# Antibody mutations against a four helix bundle protein

Target, a four helix bundle protein: MIRHSRAYAIAKAEVTYLTEFRKSKKAILFASAIGNTVADKENYAYGHPEYVKLLKDLEKAVVEAERLKWMLTAAQARIDIYRTQEASNRALDRNTQ

Starting antibody Fv, numbered sequentially along each chain: VH: EVQLVESGGGLVQPGGSLRLSCAASEFLLEVFDISWVRQAPGKGLEWVSVIEDGDTIYYADSVKGRFTISRDNSKNTLYLQMNSLRAEDTGVYYCARKFVFYAGYWGQGTLVTVSS VL: DIQMTQSPSSLSASVGDRVTITCQASQDIFMSLNWYQQKPGKAPKLLIFDRSSLATGVPSRFSASGSGTDFTFTISSLQPEDIATYYCHQDLFTLYTFGQGTRLEIK

A model of the two together, with the target as the first chain:
């Protein structure tokens, strides 16, 4: 539980960082673009190999963060099942005594 | 903590074979691009092989046809099968996850010695 | 394959000196260059990624600049703990190529 919580926090921070870094990268590429129109500069930035690479890295980070989120959700569900079973066992014991 | 741990290094004769393992904890190997990088004694770093998340594989020309990278997703473990080993393959072998955040992730390395 | 050439191969400097290492790519890699530090017997440590971004916990005396094919790494005031071998590294195109390294020593 604790190890997955820390891993999830790190993964979520990674998604947050890459999301902001993507915006920074786009702005830098836009500013360095050769062209006269906003559309030309945006096409340069969005098609740039570095922008495409960053999108792929962000996708990977999102996949890992979502995987860890699901693992934490499943672990909590197991804890809740155990607590319910213990409450039921205690209730049964009281009724038989 | 994200960790990569290499194992399987050792002494082997020229022409022999060896299989290296890299076990990952706290992340799924199949999600990321994972590489083998080696370093001969007193020399620089050399990228050996990479397996990408879509299972596309690349090899350095110096090892192509002799080394095979693979991944066992059920064990979250990366492998490097090294065949037809040569003296120039001697070195420390690291597995590494491509950096996408504050720090790159590298194992401690495992030593491979190819010697008569 | 992209070739990465570092200069110089080795360097001696005094504590407090400004240290500069250069790296040249055989093809345009835009700003996709990283810098690693490696101390003897240790795995490489990422110092700088995406040309100029500092990795977590890296002191501000480390910096880098450049783009395209010509890149520069700088230590503004050399400290004793900076003795290491430094590598440039491109990660835009496979294979992800390293420079041959620059060994930095204290005079």
């Amino acid at each position: 539980m604790i190890r997955h919580s820390r891993a999830y926090a790190i993964a979520k921070a990674e998604v947050t960082y890459l999301t902001e870094f993507r915006k920074s990268k786009k702005a830098i590429l836009f500013a360095s673009a050769i062209g006269n129109t906003v559309a030309d500069k945006e096409n340069y930035a969005y098609g740039h190999p570095e922008y495409v690479k960053l999108l792929k890295d962000l996708e990977k980070a999102v996949v890992e963060a979502e995987r860890l989120k699901w693992m934490l959700t499943a672990a909590q569900a197991r804890i809740d099942i155990y607590r319910t079973q213990e409450a039921s066992n205690r209730a049964l014991d009281r009724n038989t005594q | 903590e994200v960790q990569l741990v290499e194992s399987g290094g050792g002494l082997v004769q020229p022409g022999g074979s060896l299989r290296l393992s890299c076990a990952a904890s706290e992340f799924l190997l199949e999600v990321f691009d994972i590489s083998w990088v080696r370093q001969a004694p007193g020399k620089g770093l050399e990228w050996v092989s990479v397996i990408e998340d879509g299972d596309t594989i690349y090899y350095a020309d110096s090892v192509k046809g002799r080394f095979t990278i693979s991944r066992d997703n059920s064990k979250n473990t990366l492998y490097l099968q090294m065949n037809s080993l040569r003296a120039e393959d001697t070195g420390v072998y690291y597995c590494a996850r491509k950096f996408v955040f504050y720090a790159g992730y590298w194992g401690q390395g495992t030593l491979v010695t190819v010697s008569s | 394959d992209i070739q990465m050439t570092q200069s110089p191969s080795s360097l001696s400097a005094s504590v407090g000196d400004r240290v500069t290492i250069t790296c040249q790519a055989s093809q345009d890699i835009f700003m996709s260059l990283n810098w690693y530090q490696q101390k003897p017997g240790k795995a490489p440590k990422l110092l700088i990624f995406d040309r100029s971004s500092l990795a977590t916990g890296v002191p501000s005396r480390f910096s880098a600049s450049g783009s395209g094919t010509d890149f520069t790494f700088t230590i503004s005031s050399l400290q004793p703990e900076d003795i290491a071998t430094y590598y440039c590294h491109q990660d835009l195109f496979t294979l992800y190529t390293f420079g041959q390294g620059t060994r930095l020593e204290i005079k």

All structures and binding changes described here were computed, and none was measured in the laboratory.

## Glutamine in place of light-chain Ser32

The first design altered a CDR-L1 serine that hydrogen-bonded to target Glu50 through side chain and backbone. Predicted affinity was lower, and the starting design remained the baseline. The complex could not be placed reliably, perhaps because glutamine needed more room.

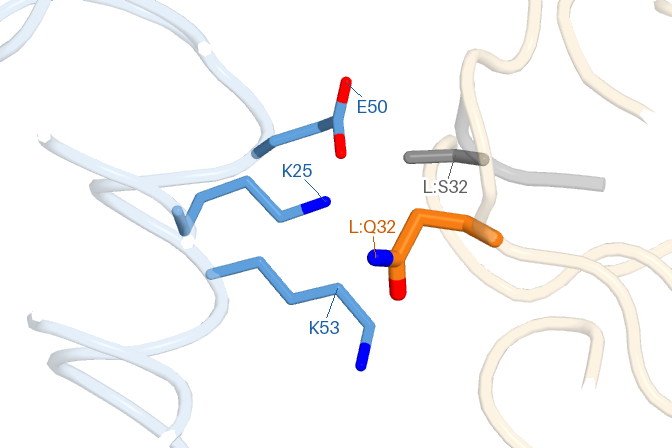
Glutamine in place of light-chain Ser32 near target Lys25, Glu50 and Lys53, with the old side chain gray, the new orange and the target blue. In every panel, a dashed line is a polar contact in that particular model; the description keeps to bonds found in a majority of the models.

## Tryptophan in place of heavy-chain Phe32

This CDR-H1 phenylalanine lay against target Lys60 and Glu64. The mutation was predicted to boost binding and entered the baseline. Tryptophan kept both contacts, reached target Ala61 and hydrogen-bonded to Glu64, while heavy-chain Leu28 gained target Glu64, Leu68 and Met71. A broader ring with a hydrogen-bond donor probably suited this helix face.

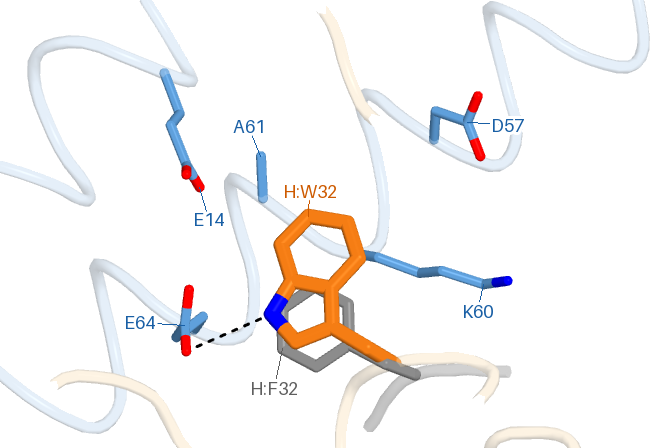
Tryptophan in place of heavy-chain Phe32, with target Asp57, Lys60, Ala61 and Glu64.

## Alanine in place of heavy-chain Phe27, tyrosine in place of heavy-chain Asp53

Phe27 only grazed target Glu64, as Asp53 did target Lys60. Together the mutations lowered predicted affinity and were dropped. Tyrosine covered target Lys60 and Val63, but alanine made no lasting contact, and heavy-chain Leu28 lost target Glu64 and Leu68. Phe27 may have supported its loop.

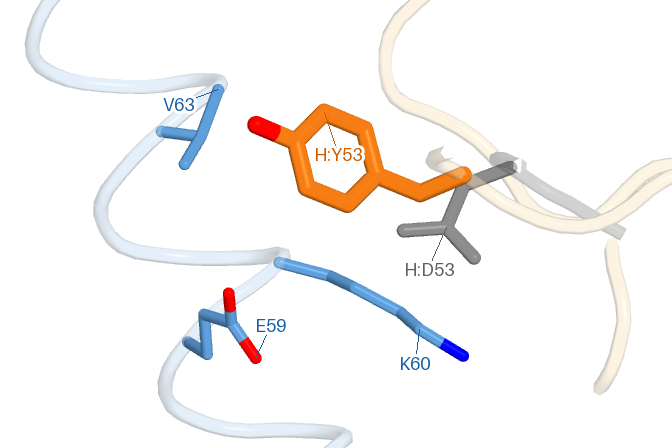
Tyrosine in place of heavy-chain Asp53, with target Glu59, Lys60 and Val63.

## Threonine in place of light-chain Phe30

The CDR-L1 ring rested on target His48, Pro49 and Glu50, where a loop meets a helix. Predicted affinity fell sharply, so phenylalanine stayed. No dependable arrangement emerged; threonine was presumably a poor substitute for a flat ring against histidine and proline.

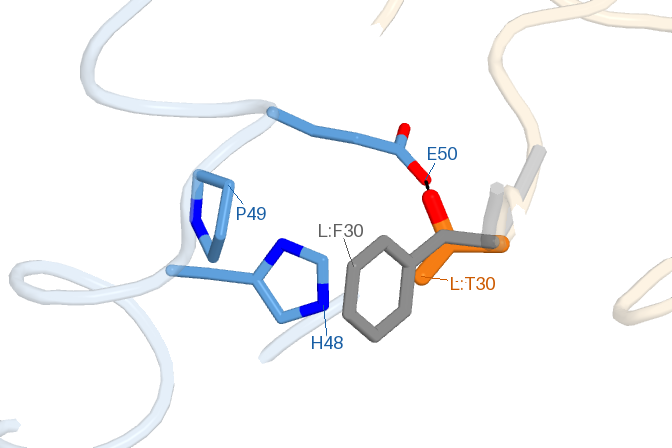
Threonine in place of light-chain Phe30, with target His48, Pro49 and Glu50.

## Histidine in place of light-chain Asp50, tryptophan in place of light-chain Leu92

Asp50 touched target Phe21 and formed a salt bridge with Lys25, although it lay near the target's like-charged Glu50. Leu92 contacted target Pro49 and Glu50. The pair was predicted to diminish binding greatly and was discarded. With the geometry uncertain, either the lost charge or the added bulk could have been responsible.

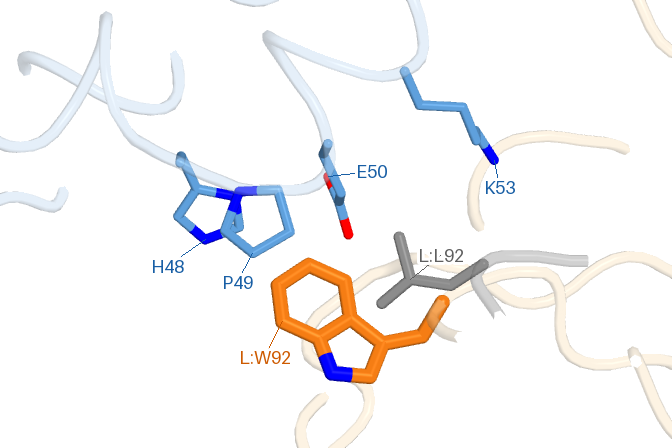
Tryptophan in place of light-chain Leu92, overlaid on the earlier pose, with target Pro49, Glu50 and Lys53.

## Threonine in place of heavy-chain Trp32

The baseline's tryptophan spanned target Lys60, Ala61 and Glu64. Predicted affinity was far lower with threonine, and tryptophan was retained. Although no trustworthy complex resulted, the order of tryptophan, phenylalanine, then threonine suggested that aromatic surface mattered here.

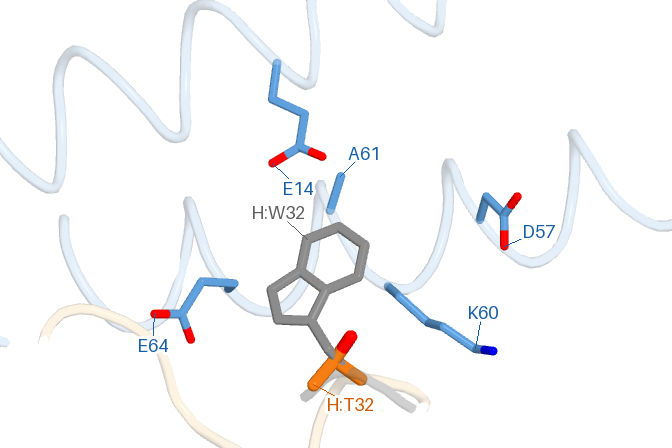
Threonine in place of heavy-chain Trp32, with target Lys60, Ala61 and Glu64.

## Lysine in place of heavy-chain Leu28, valine in place of light-chain Leu92

Leu28 nestled among target Glu64, Arg67, Leu68 and Met71, while Leu92 met target Pro49 and Glu50. A steep loss of binding was predicted, leaving the baseline unchanged. The pose was unresolved. Lysine may have brought unwelcome charge to a partly hydrophobic patch beside an arginine, or valine may have fitted poorly.

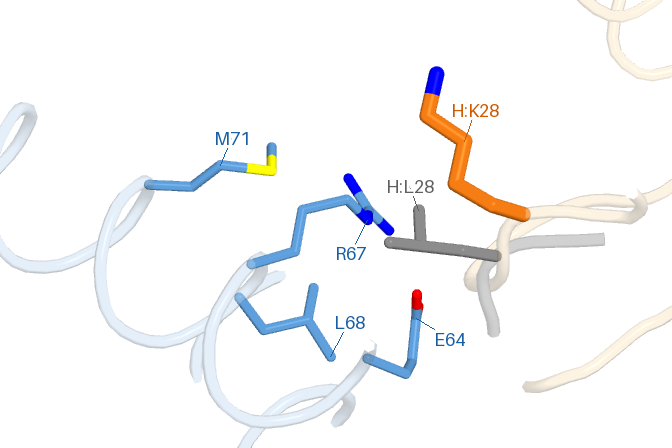
Lysine in place of heavy-chain Leu28, with target Glu64, Arg67, Leu68 and Met71.

## Tyrosine in place of heavy-chain Asp33, proline in place of heavy-chain Asp53

Asp33 formed a salt bridge with target Lys60, which Asp53 merely brushed. This design had much lower predicted affinity and was set aside. No clear binding mode appeared. Removing both acids near the lysine was a plausible cause, though proline might also have distorted CDR-H2.

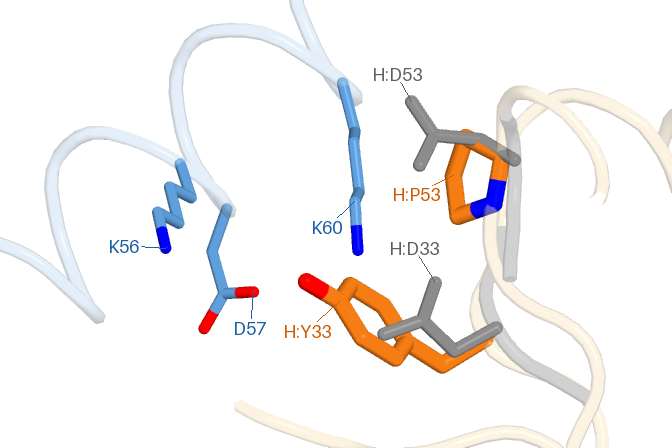
Tyrosine and proline in place of heavy-chain Asp33 and Asp53, overlaid on the earlier pose, with target Lys56, Asp57 and Lys60.

## Valine in place of heavy-chain Phe101, aspartate in place of light-chain Ser32

Phe101, in CDR-H3, leaned on target Glu14 and Tyr17, and Ser32 hydrogen-bonded to target Glu50. The mutations were predicted to diminish binding severely, and neither was kept. Placement was unreliable, but valine offered less surface, and aspartate could have crowded or repelled the glutamate.

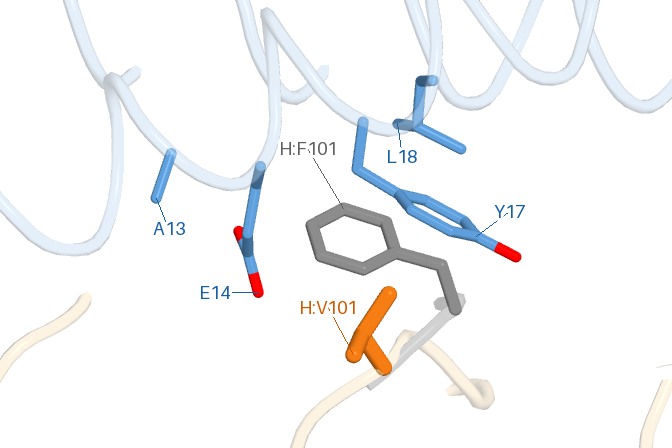
Valine in place of heavy-chain Phe101, with target Glu14, Tyr17 and Leu18.

## Tryptophan in place of heavy-chain Phe101

Here the ring against target Glu14 and Tyr17 was changed alone. Predicted affinity was essentially unchanged, and the baseline stood. Tryptophan preserved both contacts and added a hydrogen bond to Glu14, so either aromatic residue appeared adequate.

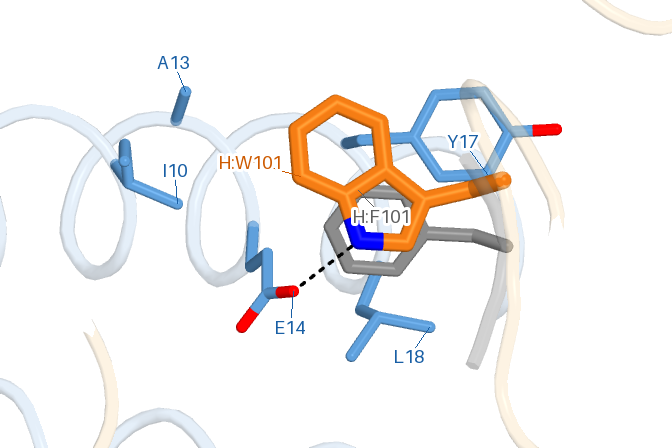
Tryptophan in place of heavy-chain Phe101, with target Glu14, Tyr17 and Leu18.

## Glycine in place of heavy-chain Phe27, leucine in place of light-chain Phe49

Phe27 skimmed target Glu64, and the framework residue Phe49 lay against target Tyr17. Predicted affinity declined, so both phenylalanines remained. Glycine made only glancing contacts, leucine lost the tyrosine, and heavy-chain Leu28 lost target Met71. A new salt bridge between light-chain Asp50 and target Lys53 apparently did not compensate.

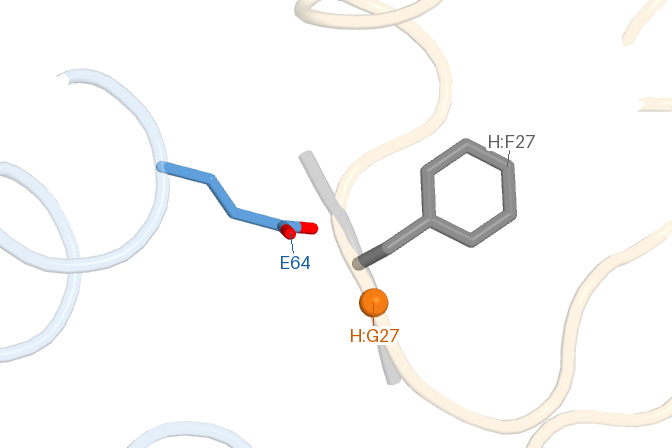
Glycine in place of heavy-chain Phe27, with target Glu64.

## Glutamate in place of heavy-chain Asp53, histidine in place of heavy-chain Phe99

Asp53 lay at the fringe of target Lys60, and Phe99 had no consistent partner. The combination was predicted to diminish binding and was not adopted. Glutamate rested against the lysine, histidine found no partner, and heavy-chain Leu28 lost target Met71. These small shifts did not clearly explain the decline.

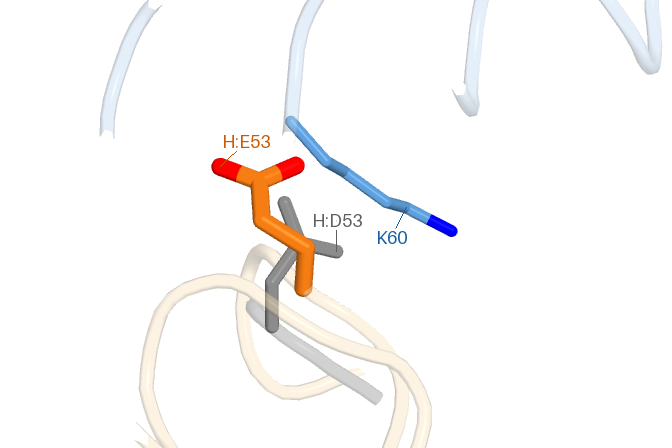
Glutamate in place of heavy-chain Asp53, with target Lys60.

## Aspartate in place of heavy-chain Glu30, glycine in place of light-chain Asp91

Both acids formed salt bridges, Glu30 with target Arg67 and Asp91 with target Lys53. Predicted affinity was higher, and this design became the baseline. Aspartate kept its bridge, whereas glycine scarcely reached the lysine. Heavy-chain Trp32, Asp53 and Phe99 gained target Asp57, Lys60 and Glu14, respectively, while heavy-chain Phe101 left target Tyr17 and light-chain Ser32 lost its backbone hydrogen bond. The smaller residues may have let the loops resettle, though neither could be credited alone.

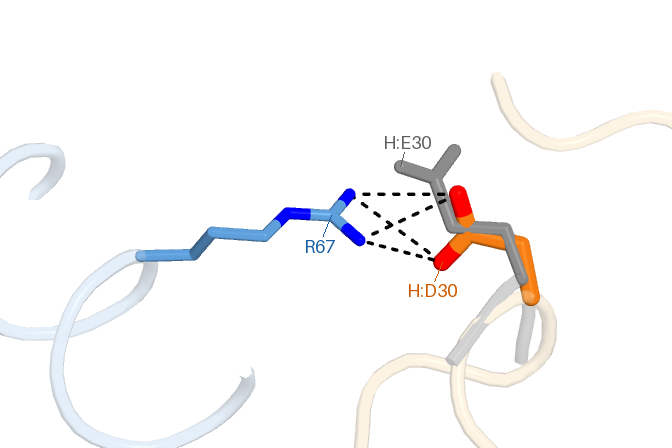
Aspartate in place of heavy-chain Glu30, with target Arg67.

## Arginine in place of light-chain Met31

Methionine touched target Ile28, and its backbone hydrogen-bonded to target Glu50. The mutation was predicted to diminish binding markedly and was rejected. The complex was poorly defined; a positive charge may have been ill suited beside the target's hydrophobic Ile28 and basic Lys25.

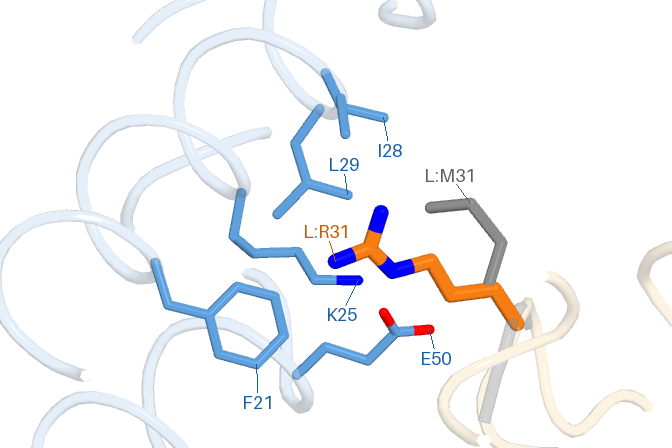
Arginine in place of light-chain Met31, overlaid on the earlier pose, with target Lys25, Ile28 and Glu50.

## Valine in place of heavy-chain Glu26, histidine in place of heavy-chain Lys98

Glu26 contacted target Ile10, formed a salt bridge with Arg6 and hydrogen-bonded to the Ala7 backbone. Lys98 sat near the like-charged target Lys53. The pair was predicted to boost binding and was carried forward. Valine still lay against target Arg6 and Ile10, while histidine made no persistent contact. Heavy-chain Ser25 gained a backbone hydrogen bond to target Arg3, heavy-chain Val100 reached target Leu18, and light-chain Leu92 reached target Lys53, although light-chain Ser32 lost its remaining hydrogen bond. Relief of repulsion, hydrophobic packing or both may have helped.

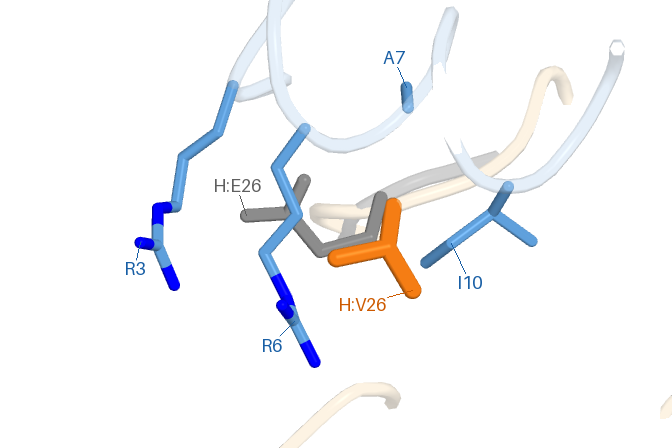
Valine in place of heavy-chain Glu26, with target Arg3, Arg6, Ala7 and Ile10.

## Serine in place of heavy-chain Asp33, leucine in place of light-chain Phe30

Asp33 paired with target Lys60, and Phe30 covered target His48 and Pro49. Predicted affinity was much lower, and the baseline held. No convincing complex formed in the model. The missing salt bridge, the missing ring or both could have accounted for the loss.

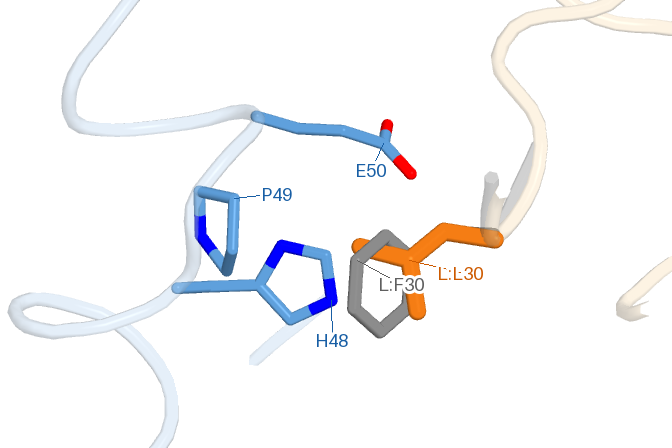
Leucine in place of light-chain Phe30, overlaid on the earlier pose, with target His48, Pro49 and Glu50.

## The final design and the target's preferences

The best design carried heavy-chain Val26, Asp30, Trp32 and His98 with light-chain Gly91. Its interface was confidently modelled, and its predicted affinity was far higher than at the start.

Final sequence: VH: EVQLVESGGGLVQPGGSLRLSCAASVFLLDVWDISWVRQAPGKGLEWVSVIEDGDTIYYADSVKGRFTISRDNSKNTLYLQMNSLRAEDTGVYYCARHFVFYAGYWGQGTLVTVSS VL: DIQMTQSPSSLSASVGDRVTITCQASQDIFMSLNWYQQKPGKAPKLLIFDRSSLATGVPSRFSASGSGTDFTFTISSLQPEDIATYYCHQGLFTLYTFGQGTRLEIK

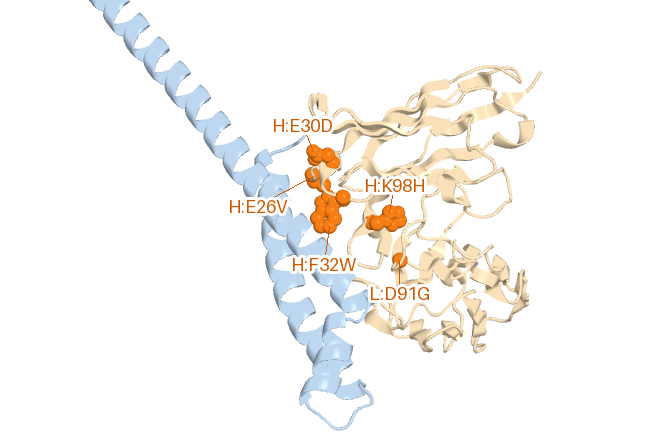
The final complex, with the target pale blue, the antibody pale orange and the mutated side chains as orange spheres.

Along the target helix from Asp57 to Met71, the predictions favored tryptophan at heavy-chain position 32, the only gain traced to a single mutation. Beside it they favored leucine at heavy-chain position 28 and acids at 30 and 33, facing target Arg67 and Lys60, although the evidence for these came from paired mutations.

Around target His48 to Lys53, they favored the light chain's aromatic Phe30, hydrophobic Met31 and Leu92, and small Ser32. That serine's size probably mattered more than its hydrogen bonds, which disappeared as the design improved. Heavy-chain position 101 accepted either aromatic residue tried, although in the final model Phe101 had moved to target Phe21, Lys25, Glu50 and Lys53, and heavy-chain Phe99 covered target Glu14, Tyr17 and Leu18.

The predictions disfavored trading interface rings for smaller side chains, placing positive charge against hydrophobic patches, and removing the acid paired with target Lys60. Not every salt bridge was needed, since two improved designs each gave one up.